# Substitutions in a minibinder against a Caudoviricetes single-stranded DNA-binding protein

Target sequence: MDVNRIEVEGNLTKDPELKTSKNGQSFAFITVCASYPKGKSPNVEWIPEFFDVTLFGADAEEICQYAKKGSRIWVSGMMRSTINQDTKVKYWSIIANNAHVLIKRGKKEASTAQQQPAPTVQQQIKQAQQAAAQAFNQPSPNDPDGLPF

Starting binder: SMFYFAGMSDEEFAEELKNMSAEEIRDLAREALRDMREYQAAGSPNARAHYELYRRFFKRQRDRMKANQ

This is the structural model for those sequences.
Amino acid sequence: MDVNRIEVEGNLTKDPELKTSKNGQSFAFITVCASYPKGKSPNVEWIPEFFDVTLFGADAEEICQYAKKGSRIWVSGMMRSTINQDTKVKYWSIIANNAHVLIKRGKKEASTAQQQPAPTVQQQIKQAQQAAAQAFNQPSPNDPDGLPF
Amino acid sequence: SMFYFAGMSDEEFAEELKNMSAEEIRDLAREALRDMREYQAAGSPNARAHYELYRRFFKRQRDRMKANQ
């Protein structure tokens, strides 16, 4: 029997939006950022990892009802890739079979005694953007926004 | 989320954008570009999907502008 299982705990990067399929089934797409430390104290660098997640049914409803940007989320499911037949581009997603909101609060957690030294989701995204900025300086002839592809 | 659009066929994509203004489509294109940059900086394998989504929105906006001439 093949094994395909992934479990991620991290923070939502954006407010979730609940959607309804043509058949009336609830679903949602979210992104969870889970960073890990690299190096040794005091020079620890936090490396962000982005996990796109597809939620269905009650899990989608729970996440969308209780979570917002910055909420702590736990997800369990399988890793799946799909190729868009028209663009020929592969994309990856965790297909969730369980998901829970662990901490509902977003940005306004500074007053609690349980503060962590790890960077916030915004800081993680900003660090990733700064690292990319020097690699993508030249515009393409067919794309005025300066993409490197 | 921009990921919502990434799996769509050309027919699904056209239907989803059917009632959007050119400005709305441009805003989606800019969002896809922003996401691509964030994903690329993080080393995510989905950065390419967001770049191609940007190109789909950009082409749709151009086609809509031509149809209005």

All structures and binding outcomes described here are predictions, and none has been checked by experiment.

## Variant 1: Leu33Met, Asn46Lys, Tyr54Trp

The binder takes methionine in place of Leu33 (helix 3), lysine in place of Asn46 and tryptophan in place of Tyr54 (both helix 4). On the target, Leu33 grazes Asp145, Asn46 hydrogen-bonds to Asp52 and the Trp92 backbone while lying against Tyr91 and Trp92, and Tyr54 contacts Asp143 and Leu147.

The modelled interface deteriorates sharply, leaving no reliable pose. Lysine may be unable to reproduce asparagine's hydrogen bonds, although any of the substitutions could be responsible.

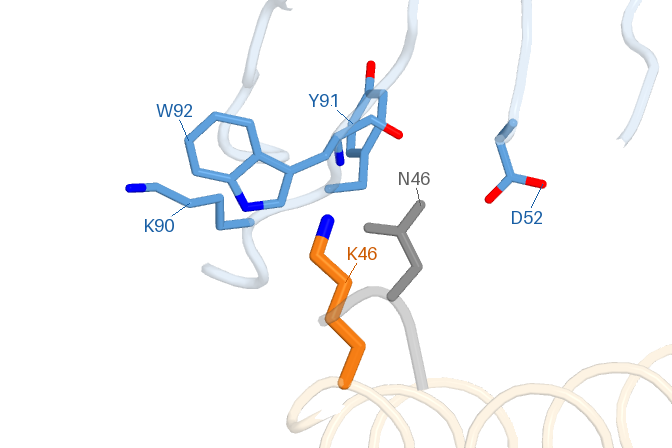
Lysine (orange) in place of Asn46 (gray), overlaid on the earlier pose near target Asp52, Tyr91 and Trp92 (blue). Each close-up shows one of several predicted models, with close polar atoms joined by dashes; a bond that most other predictions lack is treated as absent in the text.

## Variant 2: Ala42Lys, Tyr54Met

Lysine goes in place of Ala42, which rests on target Phe50 from helix 3, and methionine in place of Tyr54, which hydrogen-bonds to target Asp143.

Predicted binding is weaker, and the binder cannot be placed with confidence. Lysine may crowd Phe50, and methionine lacks tyrosine's hydroxyl.

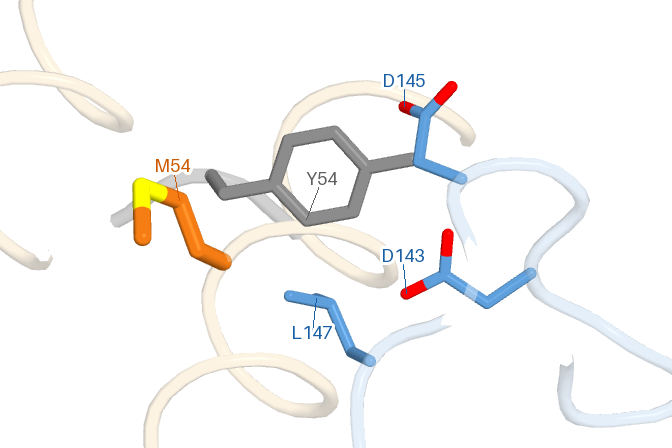
Methionine in place of Tyr54, overlaid near target Asp143, Asp145 and Leu147.

## Variant 3: Phe3Ile, Tyr4Lys, Arg37Phe

Helix 1 takes isoleucine in place of Phe3 and lysine in place of Tyr4, and helix 3 phenylalanine in place of Arg37. Phe3 touches target Phe29, Asp52, Tyr91 and Ser93; Tyr4 covers target Lys19, Phe27 and Phe29; Arg37 brushes target Ala132 and Asp145.

The variant comes out far behind in the prediction, without a dependable pose. One possible cause is exchanging Tyr4's ring for a positive charge beside Lys19.

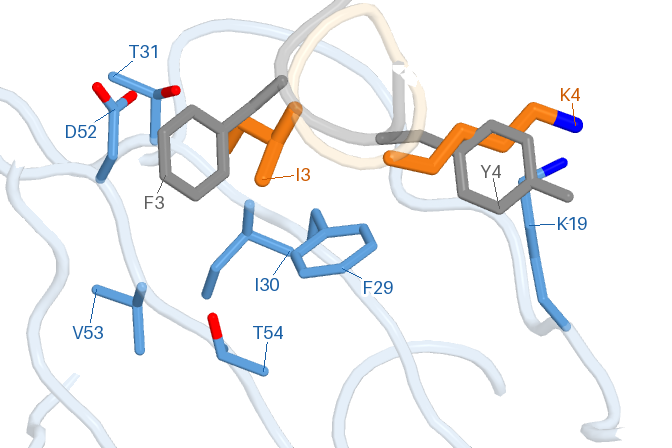
Isoleucine in place of Phe3 and lysine in place of Tyr4, overlaid near target Lys19, Phe29 and Asp52.

## Variant 4: Gly7Ile, Arg48Tyr

This variant has isoleucine in place of Gly7, which skims target Asn84 and Tyr91 from helix 1, and tyrosine in place of Arg48, which meets target Val89 from helix 4.

The modelled interface improves, and this becomes the working design. Ile7 packs against target Phe29, while Tyr48 keeps the Val89 contact. Added nonpolar surface probably suits these hydrophobic partners, though the two contributions cannot be separated.

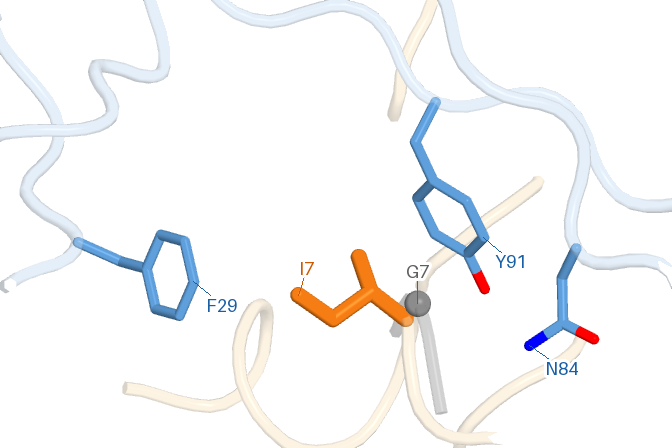
Isoleucine in place of Gly7, with target Phe29, Asn84 and Tyr91.

## Variant 5: Gln61Arg

Helix 4 receives arginine in place of Gln61, which has no persistent partner on the target.

Predicted binding is stronger, and the substitution is carried forward. Arg61 also lacks a persistent partner, so the contacts leave the gain unexplained.

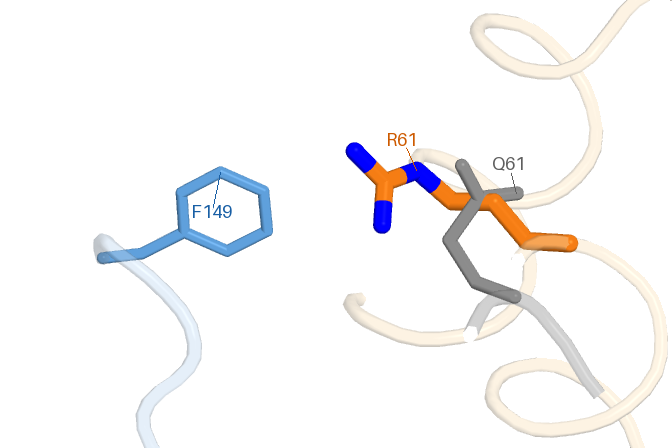
Arginine in place of Gln61, with target Phe149.

## Variant 6: Phe3Ile, Ala6Ile, Arg61Gln

Helix 1 takes isoleucine in place of both Phe3, on the target's Phe29 and Tyr91 patch, and Ala6, whose backbone bonds to target Asn84. Glutamine returns in place of the unengaged Arg61.

The variant comes out ahead in the prediction and becomes the working design. Ile3 retains Phe29 and Tyr91 but leaves Asp52 and Ser93. Ile6 keeps the backbone bond and gains Tyr91, while binder Ile7 loses Tyr91 and binder Phe58 loses target Leu147. Branched side chains may fit the aromatic patch well, and Ile3 alone is unlikely to explain variant 3.

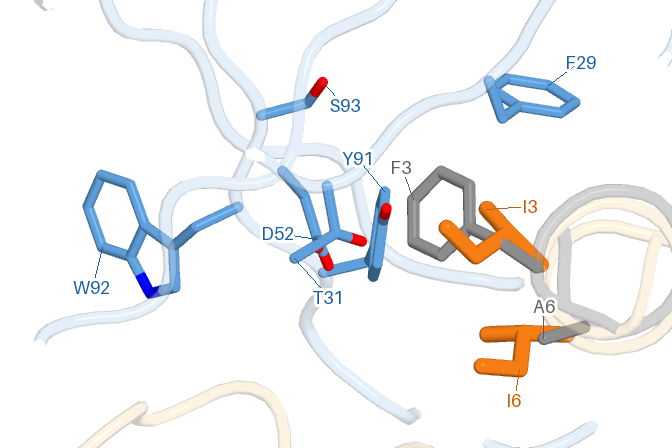
Isoleucine in place of Phe3 and Ala6, with target Phe29, Asp52 and Tyr91.

## Variant 7: Ile6Ala, Arg56Pro

Alanine returns in place of Ile6, which contacts target Asn84 and Tyr91, and proline goes in place of Arg56, which leans on target Thr87 from helix 4.

Predicted binding is much weaker, with no trustworthy pose. Earlier designs tolerate Ala6, so proline, which tends to break helices, is the likelier cause.

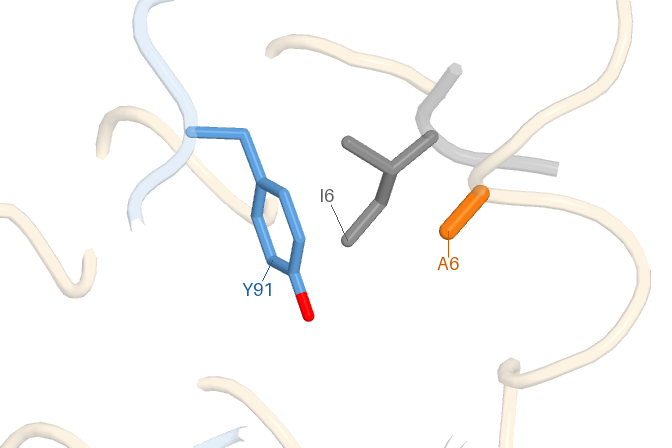
Alanine in place of Ile6, overlaid near target Tyr91.

## Variant 8: Asp10Ser, Arg30Lys

Helix 2 takes serine in place of Asp10, whose backbone bonds to target Asp86 despite their like charges. Helix 3 takes lysine in place of Arg30, which has no regular target contact.

The prediction is essentially unchanged, and the working design stands. Ser10 removes the charge conflict and adds a hydrogen bond to Asp86, while Lys30 stays free. The repulsion may therefore cost little.

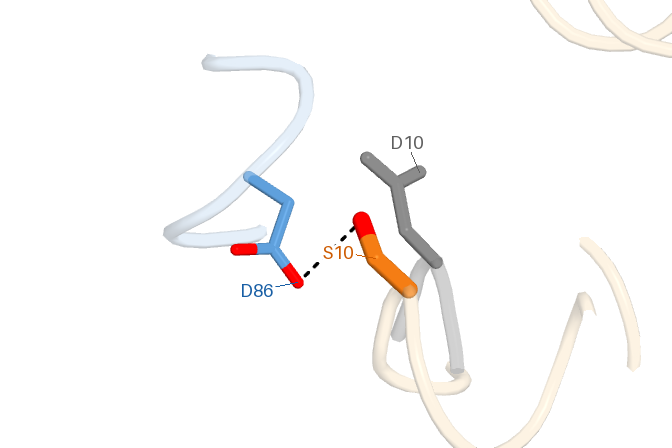
Serine in place of Asp10, with target Asp86.

## Variant 9: Glu38Asp

Helix 3 carries aspartate in place of Glu38, which touches and hydrogen-bonds to target Gln129.

Predicted binding stays about level, and Glu38 is retained. The shorter Asp38 loses Gln129 and only grazes target Phe50, suggesting that the hydrogen bond is dispensable.

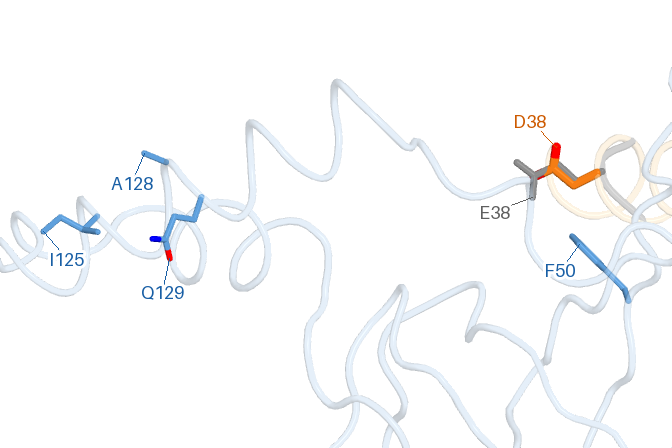
Aspartate in place of Glu38, with target Phe50 and Gln129.

## Variant 10: Tyr54Asn, Phe58Met

Helix 4 takes asparagine in place of Tyr54 and methionine in place of Phe58. Neither ring consistently touches the target in the working design.

The modelled interface deteriorates greatly, and no convincing pose emerges. Lost contacts do not explain this; the rings may instead support the binder's fold.

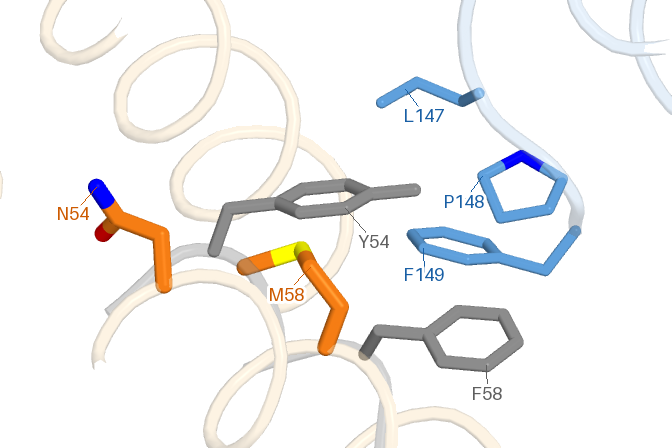
Asparagine in place of Tyr54 and methionine in place of Phe58, overlaid near target Leu147 and Phe149.

## Variant 11: Tyr39Arg, Arg56Glu, Phe58Ala

The substitutions are arginine in place of Tyr39, glutamate in place of Arg56 and alanine in place of Phe58. From helix 3, Tyr39 hydrogen-bonds to target Thr31 and Asp52 and lies against Phe50. Arg56 touches target Thr87, and Phe58 has no lasting partner.

This combination falls far behind in the prediction, its placement uncertain. Losing Tyr39's ring and hydroxyl is a plausible cause, but is not isolated.

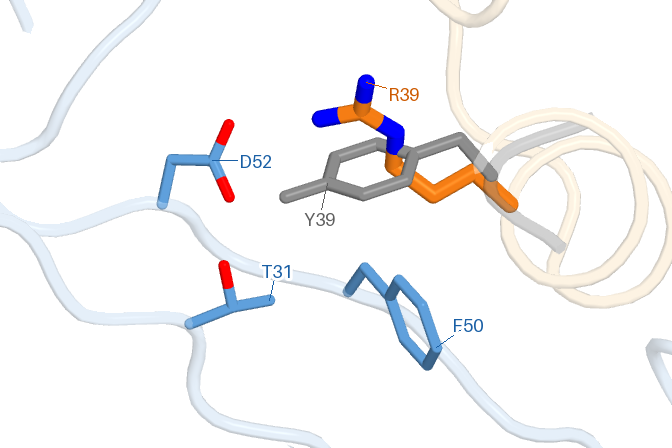
Arginine in place of Tyr39, overlaid near target Thr31, Phe50 and Asp52.

## Variant 12: Ala22Pro, Tyr39Phe, Asn46Ala

The binder has proline in place of Ala22, phenylalanine in place of Tyr39 and alanine in place of Asn46. Ala22, in helix 3, has no stable target contact, whereas the other two both hydrogen-bond to target Asp52.

Predicted binding is far weaker, with no reliable pose. Neither replacement side chain can bond to Asp52, which probably matters, although proline could also disturb the helix.

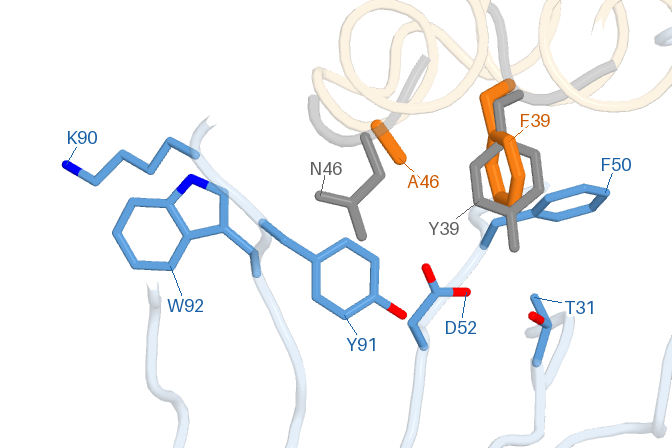
Phenylalanine in place of Tyr39 and alanine in place of Asn46, overlaid near target Thr31, Asp52 and Trp92.

## Variant 13: Glu38Arg

This variant puts arginine in place of Glu38, the hydrogen-bond partner of target Gln129.

It comes out behind in the prediction. Arg38 touches target Phe50 and Gln129 but approaches target Lys14. Since aspartate gives up the same hydrogen bond without penalty, repulsion from Lys14 is the likelier explanation.

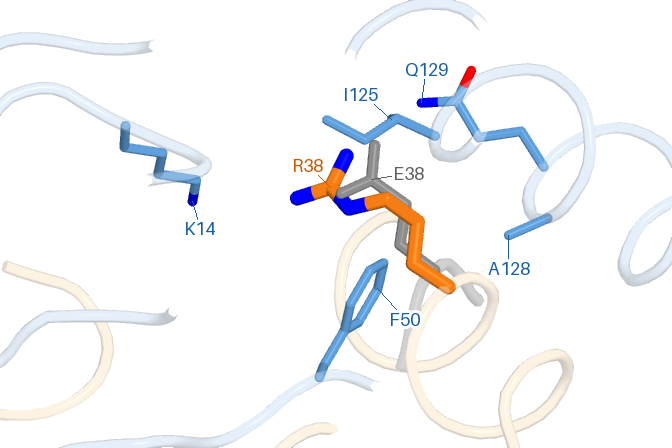
Arginine in place of Glu38, with target Lys14, Phe50 and Gln129.

## Variant 14: Ile3Met, Glu38Leu, Pro45Ser

Methionine goes in place of Ile3, leucine in place of Glu38 and serine in place of loop residue Pro45. On the target, Ile3 contacts Phe29 and Tyr91, Glu38 contacts Gln129, and Pro45 rests on Trp92.

The modelled interface deteriorates markedly. Met3 additionally reaches target Ile30 and Asp52, and Leu38 meets Ala128 and Gln129, but Ser45 scarcely reaches Trp92. Binder Glu31 gains a salt bridge to target Lys14, while binder Ala41 loses Ala128. Losing proline's rigidity and packing may outweigh the added contacts.

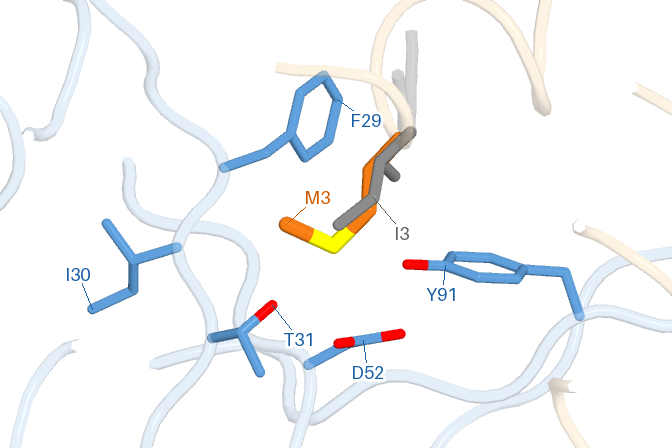
Methionine in place of Ile3, with target Phe29, Ile30, Asp52 and Tyr91.

## Variant 15: Asn46Glu

The sole substitution is glutamate in place of Asn46, which bonds to target Asp52 and the Trp92 backbone.

Predicted binding is much weaker, and no credible pose remains. Glutamate probably repels Asp52 and cannot donate a hydrogen bond to it. With the lysine and alanine variants, this suggests a need for a compact, neutral amide.

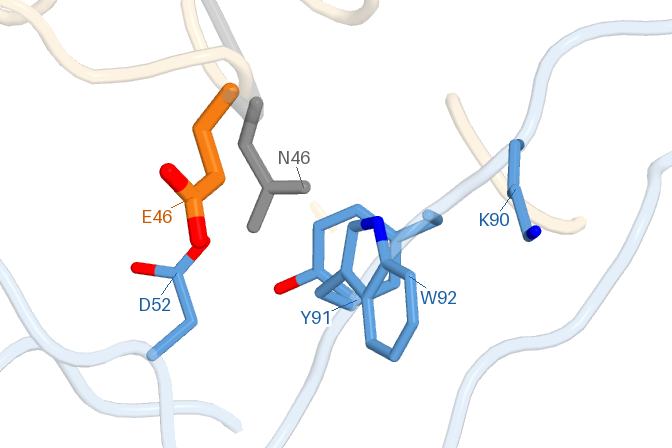
Glutamate in place of Asn46, overlaid near target Asp52, Tyr91 and Trp92.

## Variant 16: Arg30Phe, Glu38Asn, Ala42Phe

Helix 3 takes phenylalanine in place of the unengaged Arg30, asparagine in place of Glu38, which contacts target Gln129, and phenylalanine in place of Ala42, which contacts target Phe50.

The variant comes out far behind in the prediction and cannot be positioned reliably. As in variant 2, a large residue at position 42 may not fit against Phe50, though neither variant tests this alone.

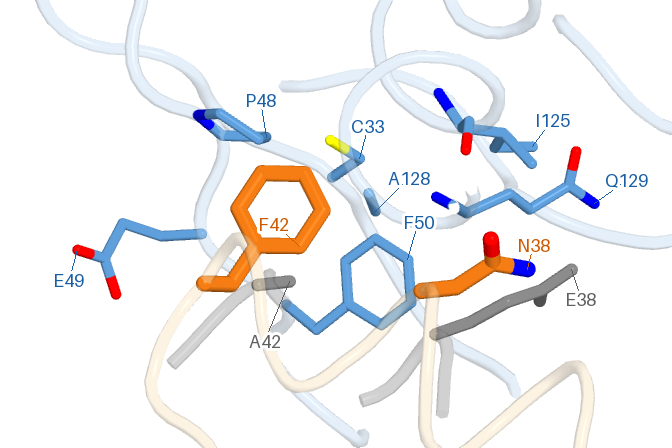
Phenylalanine in place of Ala42 and asparagine in place of Glu38, overlaid near target Phe50 and Gln129.

## Variant 17: Arg37Gln, Glu52Met, Phe58Leu

Helix 3 receives glutamine in place of Arg37, now against target Ala132 and Phe136. Helix 4 receives methionine in place of Glu52, which touches target Val89, and leucine in place of Phe58, which lacks a consistent partner.

The modelled interface improves, and all three are kept. The pose shifts: Gln37 meets target Ala128, Met52 stays on Val89, and Leu58 engages Gly146, Leu147 and Phe149. Binder Ile7 gains target Tyr91 and a backbone bond to Asn84, and binder Glu31 pairs with Lys14, while binder Ala41 leaves Ala128. Better hydrophobic packing probably contributes, but no single substitution can be credited.

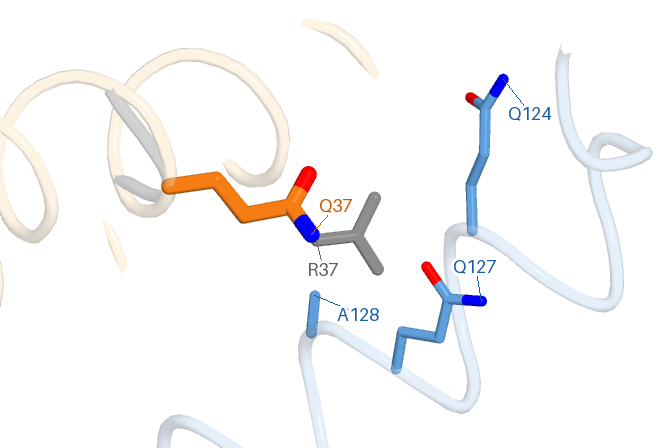
Glutamine in place of Arg37, with the earlier binder overlaid on the new pose near target Gln124, Gln127 and Ala128.

## The final design and what the predictions favor

Variant 17 is the best design overall, with a confidently modelled interface and far stronger predicted binding than the starting binder.

Final sequence: SMIYFIIMSDEEFAEELKNMSAEEIRDLAREALRDMQEYQAAGSPNAYAHYMLYRRFLKRQRDRMKANQ

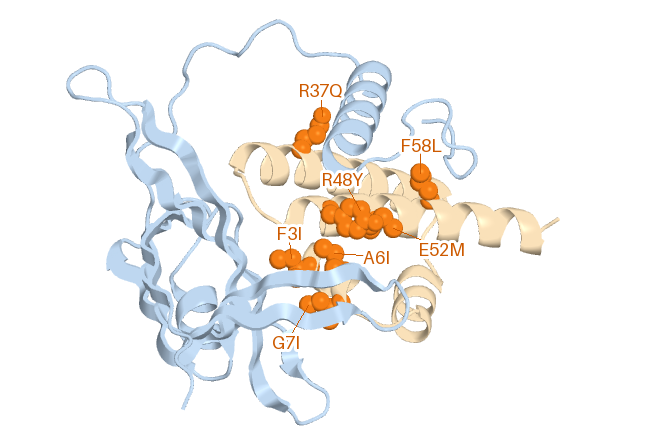
The final complex, with the target pale blue, the binder pale orange and side chains that differ from the start as orange spheres.

The predictions favor a polar core around target Asp52, supplied by binder Tyr39 and Asn46, with Asn46 the best supported because it is tested alone. Nearby, they favor a small residue at binder position 42 against target Phe50, and proline at 45 against Trp92.

Around this core, the favored side chains are largely hydrophobic. Binder Ile3, Tyr4 and Ile7 cover the target's Phe27, Phe29 and Tyr91 patch, while the backbone of positions 6 to 8 bonds to Asn84. Binder Tyr48 meets target Phe136, Met52 meets Val89, and Tyr54 and Leu58 engage the tail around Phe149. Binder Glu31 and Asp35 complement target Lys14.

The predictions disfavor glutamate at binder position 46 and arginine at 38. On the less certain evidence of combined substitutions, they also disfavor bulk at 42, proline within helix 4, and replacing Tyr4, Tyr39, Pro45 or Tyr54.